# A minibinder interface on glutamate racemase

The surface that the minibinder covers on bacterial glutamate racemase is mostly helical, with a strand and several loops also contributing. It mixes methionine, valine, leucine and proline side chains with histidines, glutamates and arginines. Every structure and outcome described here is a computational prediction, and none has been tested experimentally.

Target sequence: MIGVFDSGVGGLTVLQALRKRLPQREFLYVGDTARAPYGRKPAAMVAGFACEIADYLCGRGVEAIVVACNTASAVALPELERRCKVPVWGVVDAGVEAATRMTRTGHIGVIATRATIASAAYQRRLEARGLRVWARECPMLVHLVEEGLAESEEADVLSRHYLSGRPEIDTLILGCTHYPLLRASLQRAAGGHVRLVDSASVTAERVAAAMTDEGNGRVTYYATGDTKAFAHTARMMGEGHAVHAIELRDAA

Starting binder, 63 residues: SKMEEFIRRVVRGKASKKDLEMYLYIIDLLKEKGVDVDEDTDPREIMKAFVKEFGFDIDVDKL

The two are predicted to dock like this:
């Protein structure tokens, strides 16, 4: 059984990629919707939330943890790796690898939450590989997705705003699990020559290389917030059939 | 539209906690564009500025 967590429903894109590679594996998904979004929260607070969720998943007997949240991966992964007795996978390294494979010019853009950009997690890793990086926080984009505006004219306008003033890039990392839902608007704003990449496929590839495809093929979904709202959005993505509530204590 | 419904909730004092987070981001965006607003500015004026600066086809005065 593999544990997967995100701040919200956006991590279901990572879960879908995992299930495609490991269709016989059992998964537990936790969406921390009661405390979402993570992107404006202090790094220590997000790390505390991530540790609390990881403890819950370990208590359920998971064999590995996938941190689908870009913010939690950026700020908490070293602490989670030290804390957990099972393998822990983040999504930042996977996103960097996806962009490295894709780029022909070495000119990479990254859009993400405020906290992810402030951590410099993407910037440091890309620069260490000799790549040129433009990074932009895009705080409104998560909220557009959460409001059901991902395919709206407003999403197009705000995507163009956030991508304005960028240097020439050939690859754009979607550094938040919600941003793939905005792919059409982001593609139009970036132009047809820019390749959009996210972490989901490469994360699933890495986990599948380390773990065998065995189990009952079941997925169990948990939300810390309103389970009806979570289930509604998840069903639009083809997930979240039976969503269970959990309560987690804030990490102090 | 869903954007109109959001704006209606804000200007009528019915904003949820999630609506207020988005509202604060809107104030930040307006400041980035050089608009002289803050959290004490009338929410209707903030939303009119937002619609104007980003070219949304929404008449805030009708909401």
């Amino acid at each position: 059984m593999i544990g997967v967590f995100d701040s919200g429903v956006g991590g279901l894109t990572v879960l879908q990629a995992l299930r495609k590679r490991l269709p016989q594996r059992e998964f537990l998904y936790v969406g921390d919707t009661a405390r979402a979004p993570y992107g404006r929260k202090p790094a220590a607070m997000v790390a505390g939330f991530a540790c609390e969720i990881a403890d819950y998943l370990c208590g359920r007997g998971v064999e590995a943890i996938v941190v689908a949240c870009n913010t939690a991966s950026a700020v908490a992964l070293p602490e989670l790796e030290r804390r957990c007795k099972v393998p822990v996978w983040g999504v930042v390294d996977a996103g960097v690898e996806a962009a490295t494979r894709m780029t022909r010019t070495g000119h990479i853009g990254v859009i993400a939450t405020r906290a992810t950009i402030a951590s410099a997690a993407y910037q440091r890793r890309l620069e260490a590989r000799g790549l040129r990086v433009w990074a932009r926080e895009c705080p409104m984009l998560v909220h557009l997705v959460e409001e059901g505006l991902a395919e709206s004219e407003e999403a197009d306008v705000l995507s163009r705003h956030y991508l304005s003033g960028r240097p020439e890039i050939d690859t754009l990392i979607l550094g938040c699990t919600h941003y793939p839902l905005l792919r059409a608007s982001l593609q139009r704003a970036a132009g047809g020559h820019v390749r959009l990449v996210d972490s989901a496929s490469v994360t699933a590839e890495r986990v599948a290389a380390a773990m065998t495809d065995e189990g009952n093929g079941r997925v169990t979904y948990y939300a810390t917030g309103d389970t009806k709202a979570f289930a509604h959005t998840a069903r639009m993505m083809g997930e979240g059939h039976a969503v269970h509530a959990i309560e987690l204590r804030d990490a102090a | 539209s869903k954007m109109e419904e959001f704006i209606r909730r804000v200007v009528r004092g019915k904003a949820s906690k999630k609506d207020l987070e988005m509202y604060l981001y809107i104030i930040d965006l307006l400041k980035e564009k050089g608009v002289d607003v803050d959290e004490d500015t009338d929410p209707r004026e903030i939303m009119k500025a937002f619609v104007k600066e980003f070219g949304f086809d929404i008449d805030v005065d009708k909401l």

In the starting complex, the binder's first helix lies against target residues Glu147 to Leu149 and Glu154. Its second helix crosses the target's Met140 and His143 and reaches Arg40, Arg114 and Arg136, while its third helix and the following loop cover the target's Val157, Leu158 and His161. Each mutant is made from, and compared with, the working design, meaning the best design so far.

## The first helix and the phenylalanine pair

K2L, in the first helix, performs about as well in silico as the starting design. Leucine rests against the target's Gly148 and Leu149 just as lysine does, which suggests that this contact does not need a positive charge. Elsewhere, binder Lys18 stops packing against target Glu146. The mutation is not kept.

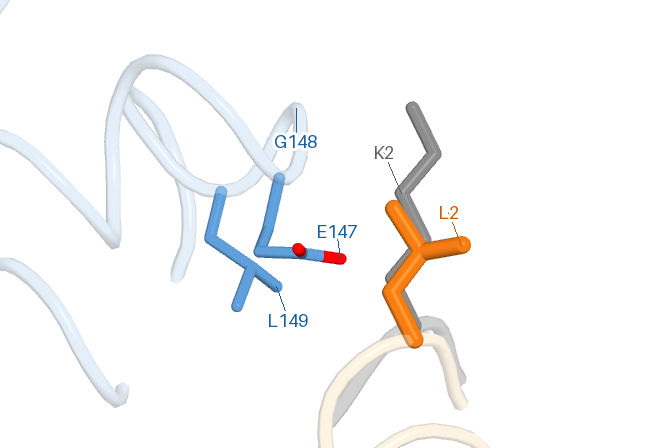
The K2L site, with the old side chain in gray, the new one in orange and target residues Glu147, Gly148 and Leu149 in blue. Throughout, dashed lines are the polar contacts of just the one model drawn; the discussion ignores those that don't recur across predictions.

F56Y, in the loop after the third helix, underperforms by a wide margin. Binder Phe56 lies against the target's Glu154 and Val157, whereas the tyrosine mutant has no reliably predicted binding mode. Only a hydroxyl is added, so the site may lack either room or a hydrogen-bonding partner for it.

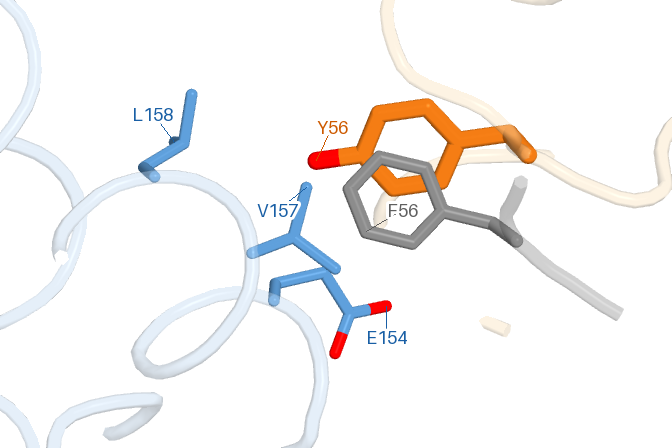
F56Y beside target residues Glu154, Val157 and Leu158.

The third-helix mutant F54E also greatly underperforms in silico. The original ring covers the target's Val157, Leu158 and His161, and with glutamate the binder cannot be placed with confidence. A likely cause is the cost of stripping water from a carboxylate to set it on a largely nonpolar patch.

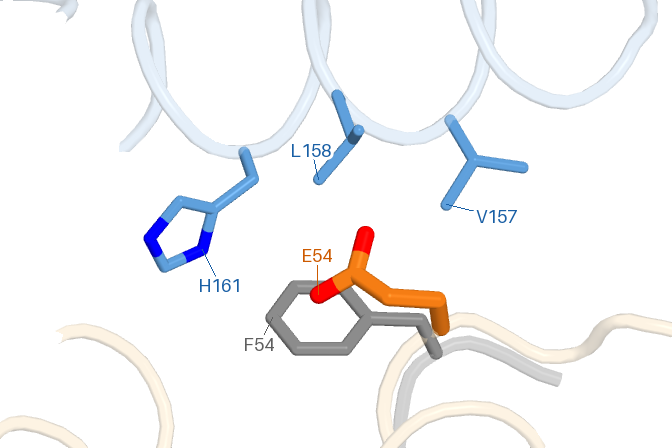
The F54E mutant laid onto the earlier design's pose, with target residues Val157, Leu158 and His161.

## The second helix and its neighbors

With K18Y, near the start of the second helix, predicted performance is essentially unchanged. Lysine packs against target Glu146 and forms a salt bridge with it. Tyrosine instead hydrogen-bonds to the target's His143 and lies across His143, Glu146 and Glu147, while binder Arg9 loses its salt bridge to Glu147. The gains and losses appear to cancel, and Lys18 stays.

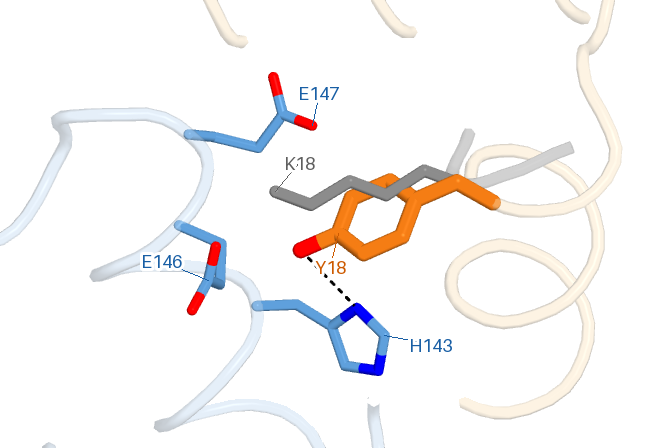
K18Y with target residues His143, Glu146 and Glu147.

I26L, in the middle of the same helix, underperforms the working design severely. Isoleucine sits against target Met140, but its isomer yields no dependable complex. Both are hydrophobic, so the position of the side-chain branch may matter, although this contact alone does not explain so large an effect.

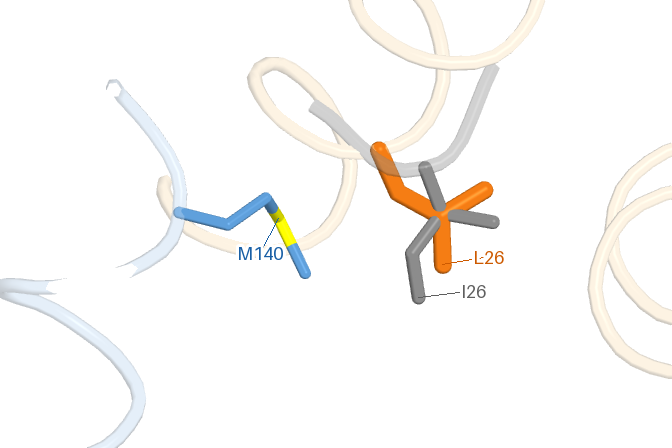
I26L next to target Met140.

In the first helix, M3N underperforms heavily in silico. Methionine lies against the target's Leu149 and Glu154, and with asparagine the binder's position becomes uncertain. A short, polar amide is probably a poor substitute for a flexible nonpolar chain that can reach the leucine.

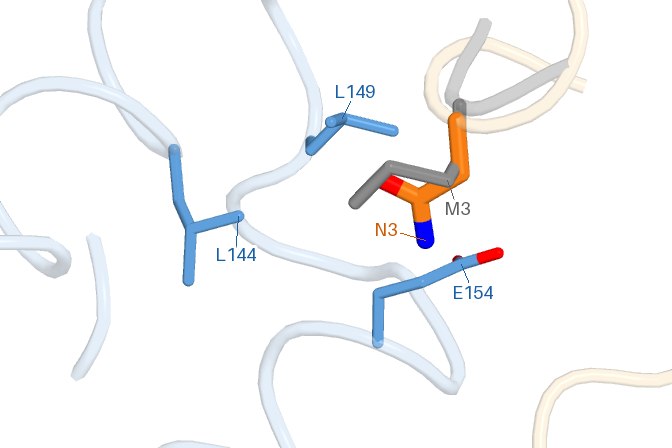
The M3N mutant superimposed on the earlier design's pose, with target residues Leu144, Leu149 and Glu154.

The charge reversal K33E, toward the end of the second helix, underperforms too, though less drastically. Lysine only grazes target His161, yet the mutant has no well-defined placement. That slight contact explains little; added negative charge may be unwelcome near a surface that already carries several glutamates.

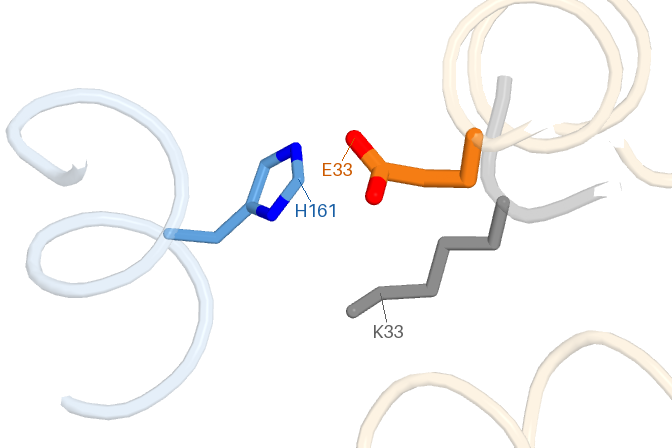
K33E near target His161.

M22I, also in the second helix, outperforms the starting design in silico. Like methionine, isoleucine rests on the target's Met140 and His143. Binder Lys2 gains a hydrogen bond to the backbone of target Glu147, while binder Arg9 loses its salt bridge to that residue and binder Lys18 loses its packing and salt bridge with target Glu146. The shorter, less flexible side chain may seat the helix more favorably, but the contacts do not settle the cause. This mutant becomes the working design.

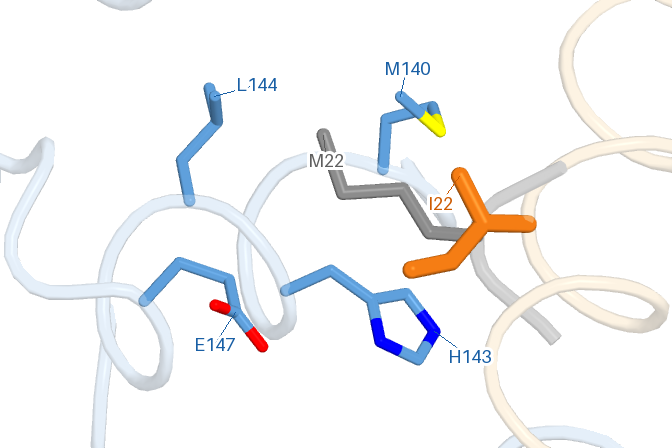
M22I among target residues Met140, His143, Leu144 and Glu147.

## The binder's loops

Added to M22I, the mutation S16D leaves computed performance about level. Neither serine nor aspartate makes a lasting contact with the target from this loop between the first two helices, which is consistent with the neutral result. Serine is retained.

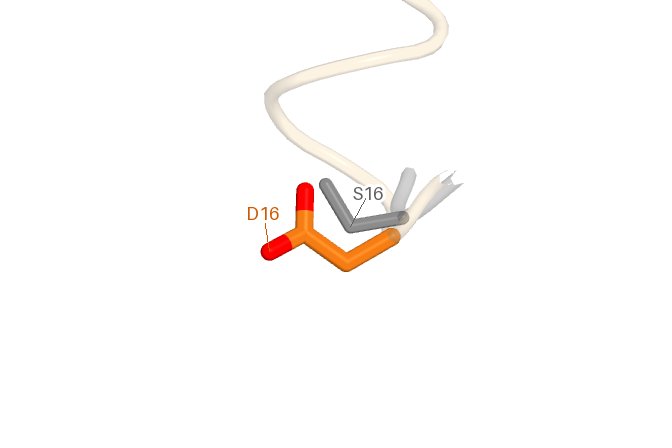
The S16D site, with no target residue close enough to be drawn.

F56N falls far short of the working design in silico. The ring that lies on the target's Glu154 and Val157 is removed, and no trustworthy arrangement of the complex emerges. Since both the larger tyrosine and the smaller asparagine underperform, the site seems to prefer a wholly nonpolar side chain of about phenylalanine's size.

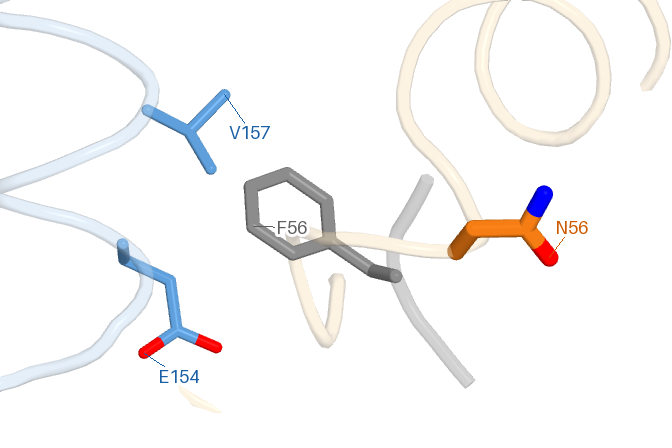
F56N beside target residues Glu154 and Val157.

## Around the target's arginines and histidines

Y25S, at the center of the second helix, outperforms the working design and is carried forward with M22I. Tyrosine spreads over the target's Arg40, Pro139, Met140 and His143; serine keeps the Met140 contact and hydrogen-bonds to Arg40. Binder Glu21 gains a salt bridge to target Lys41, and binder Lys18 loses one to target Glu147. Contacts seen in the starting design also reappear, between binder Ile26 and target Met140 and between binder Asp28 and target Arg40. A small polar residue may let its neighbors settle more closely than the bulky ring allows.

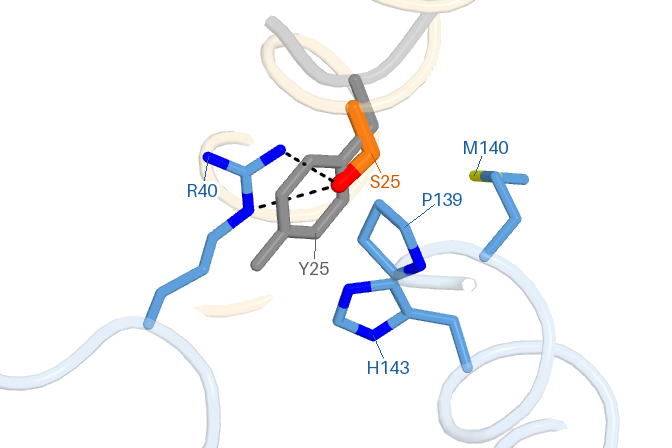
Y25S with target residues Arg40, Pro139, Met140 and His143.

One helical turn along, D28Y outperforms this double mutant in silico. Aspartate forms salt bridges with the target's Arg40 and Arg114, whereas tyrosine lies against Arg114, Glu137 and Pro139 and hydrogen-bonds to Glu137. Binder Ser25 gains a hydrogen bond to target His143, while binder Glu32 loses its hydrogen bond to target His161 and comes near the like charge of target Glu137. Broad ring packing with an anchored hydroxyl plausibly outweighs the salt bridges, which are often worth little when exposed to water. D28Y joins the working design.

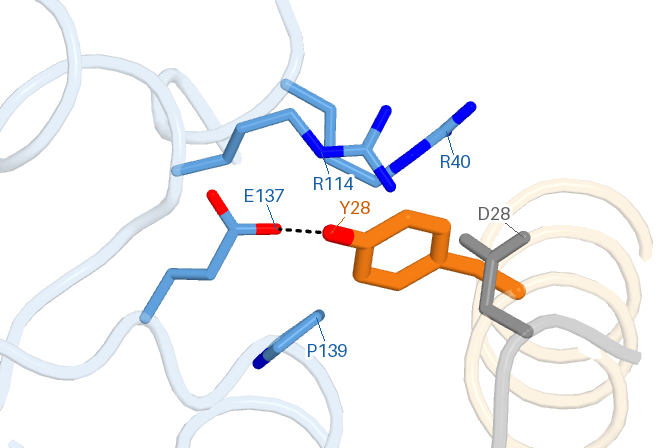
D28Y among target residues Arg40, Arg114, Glu137 and Pro139.

Back in the third helix, F54H underperforms by a large margin. Phenylalanine still covers the target's Val157, Leu158 and His161, but the histidine mutant has no convincing predicted position. Taken with F54E, this suggests that the patch needs a hydrophobic partner and that a smaller, polar ring is not enough.

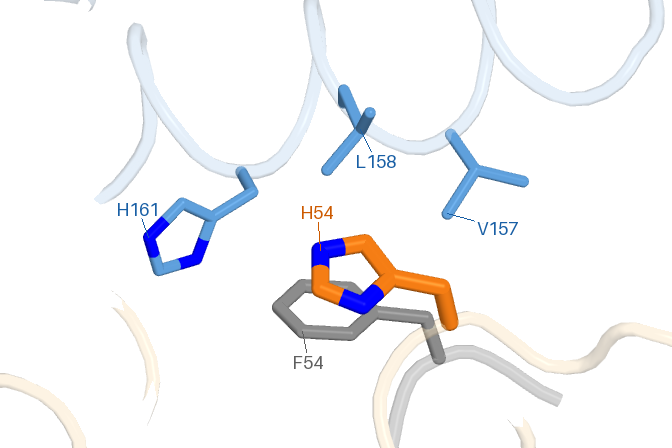
The F54H mutant laid onto the earlier design's pose, beside target residues Val157, Leu158 and His161.

E21P, within the second helix, strongly underperforms in silico. Glutamate contacts target Pro37, while the new proline meets target Pro139. Packing is also lost between binder Lys2 and target Leu149, binder Met3 and target Glu154, and binder Ile22 and target Glu147. Proline cannot donate a backbone hydrogen bond, so it may distort the helix and shift the whole binder, which would account for these scattered losses.

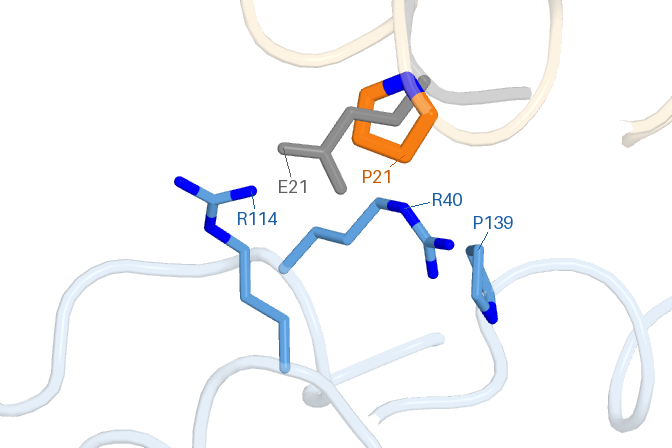
E21P, with the old binder laid onto the new pose, near target residues Arg40, Arg114 and Pro139.

S25D outperforms the working design in silico and is kept. Serine at this stage touches the target's Met140 and hydrogen-bonds to His143. Aspartate preserves that hydrogen bond, trades the Met140 contact for packing against the target's Arg40, Pro139 and His143, and forms a salt bridge with Arg40. Binder Glu21 loses its contact with target Pro37. The progression from tyrosine to serine to aspartate suggests a preference for a compact polar group, and the carboxylate may replace the pairing with Arg40 that D28Y removes.

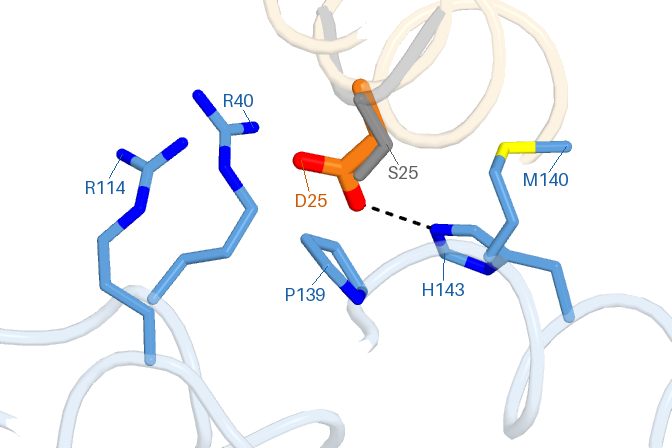
S25D with target residues Arg40, Arg114, Pro139, Met140 and His143.

## The interface as a whole

The best design carries M22I, Y25D and D28Y relative to the start. It far outperforms the starting design in silico, and its interface is predicted with confidence.

Final binder sequence: SKMEEFIRRVVRGKASKKDLEIYLDIIYLLKEKGVDVDEDTDPREIMKAFVKEFGFDIDVDKL

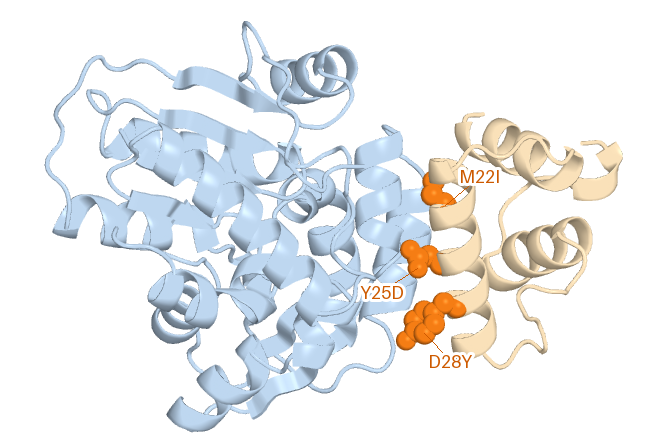
The whole final complex, with the target in pale blue, the binder in pale orange and the side chains that differ from the start as orange spheres.

The predictions favor a binder that keeps its nonpolar anchors: Phe54 and Phe56 around the target's Val157, Ile26 on target Met140, and Met3 beside target Glu154. Along the second helix, they favor isoleucine at position 22 against target His143, a short acidic side chain at 25 that links the target's Arg40 and His143, and tyrosine at 28 across the target's Arg114, Glu137 and Pro139. Binder positions 2, 16 and 18 each tolerate the one substitution tried, without gain.

The changes to avoid, on the same computed evidence, are added polarity at binder positions 3, 54 and 56, leucine at 26, glutamate at 33 and proline at 21. Overall, the predictions favor closely fitted hydrophobic side chains on the target's nonpolar patches, with polar groups placed where the target offers them a specific partner.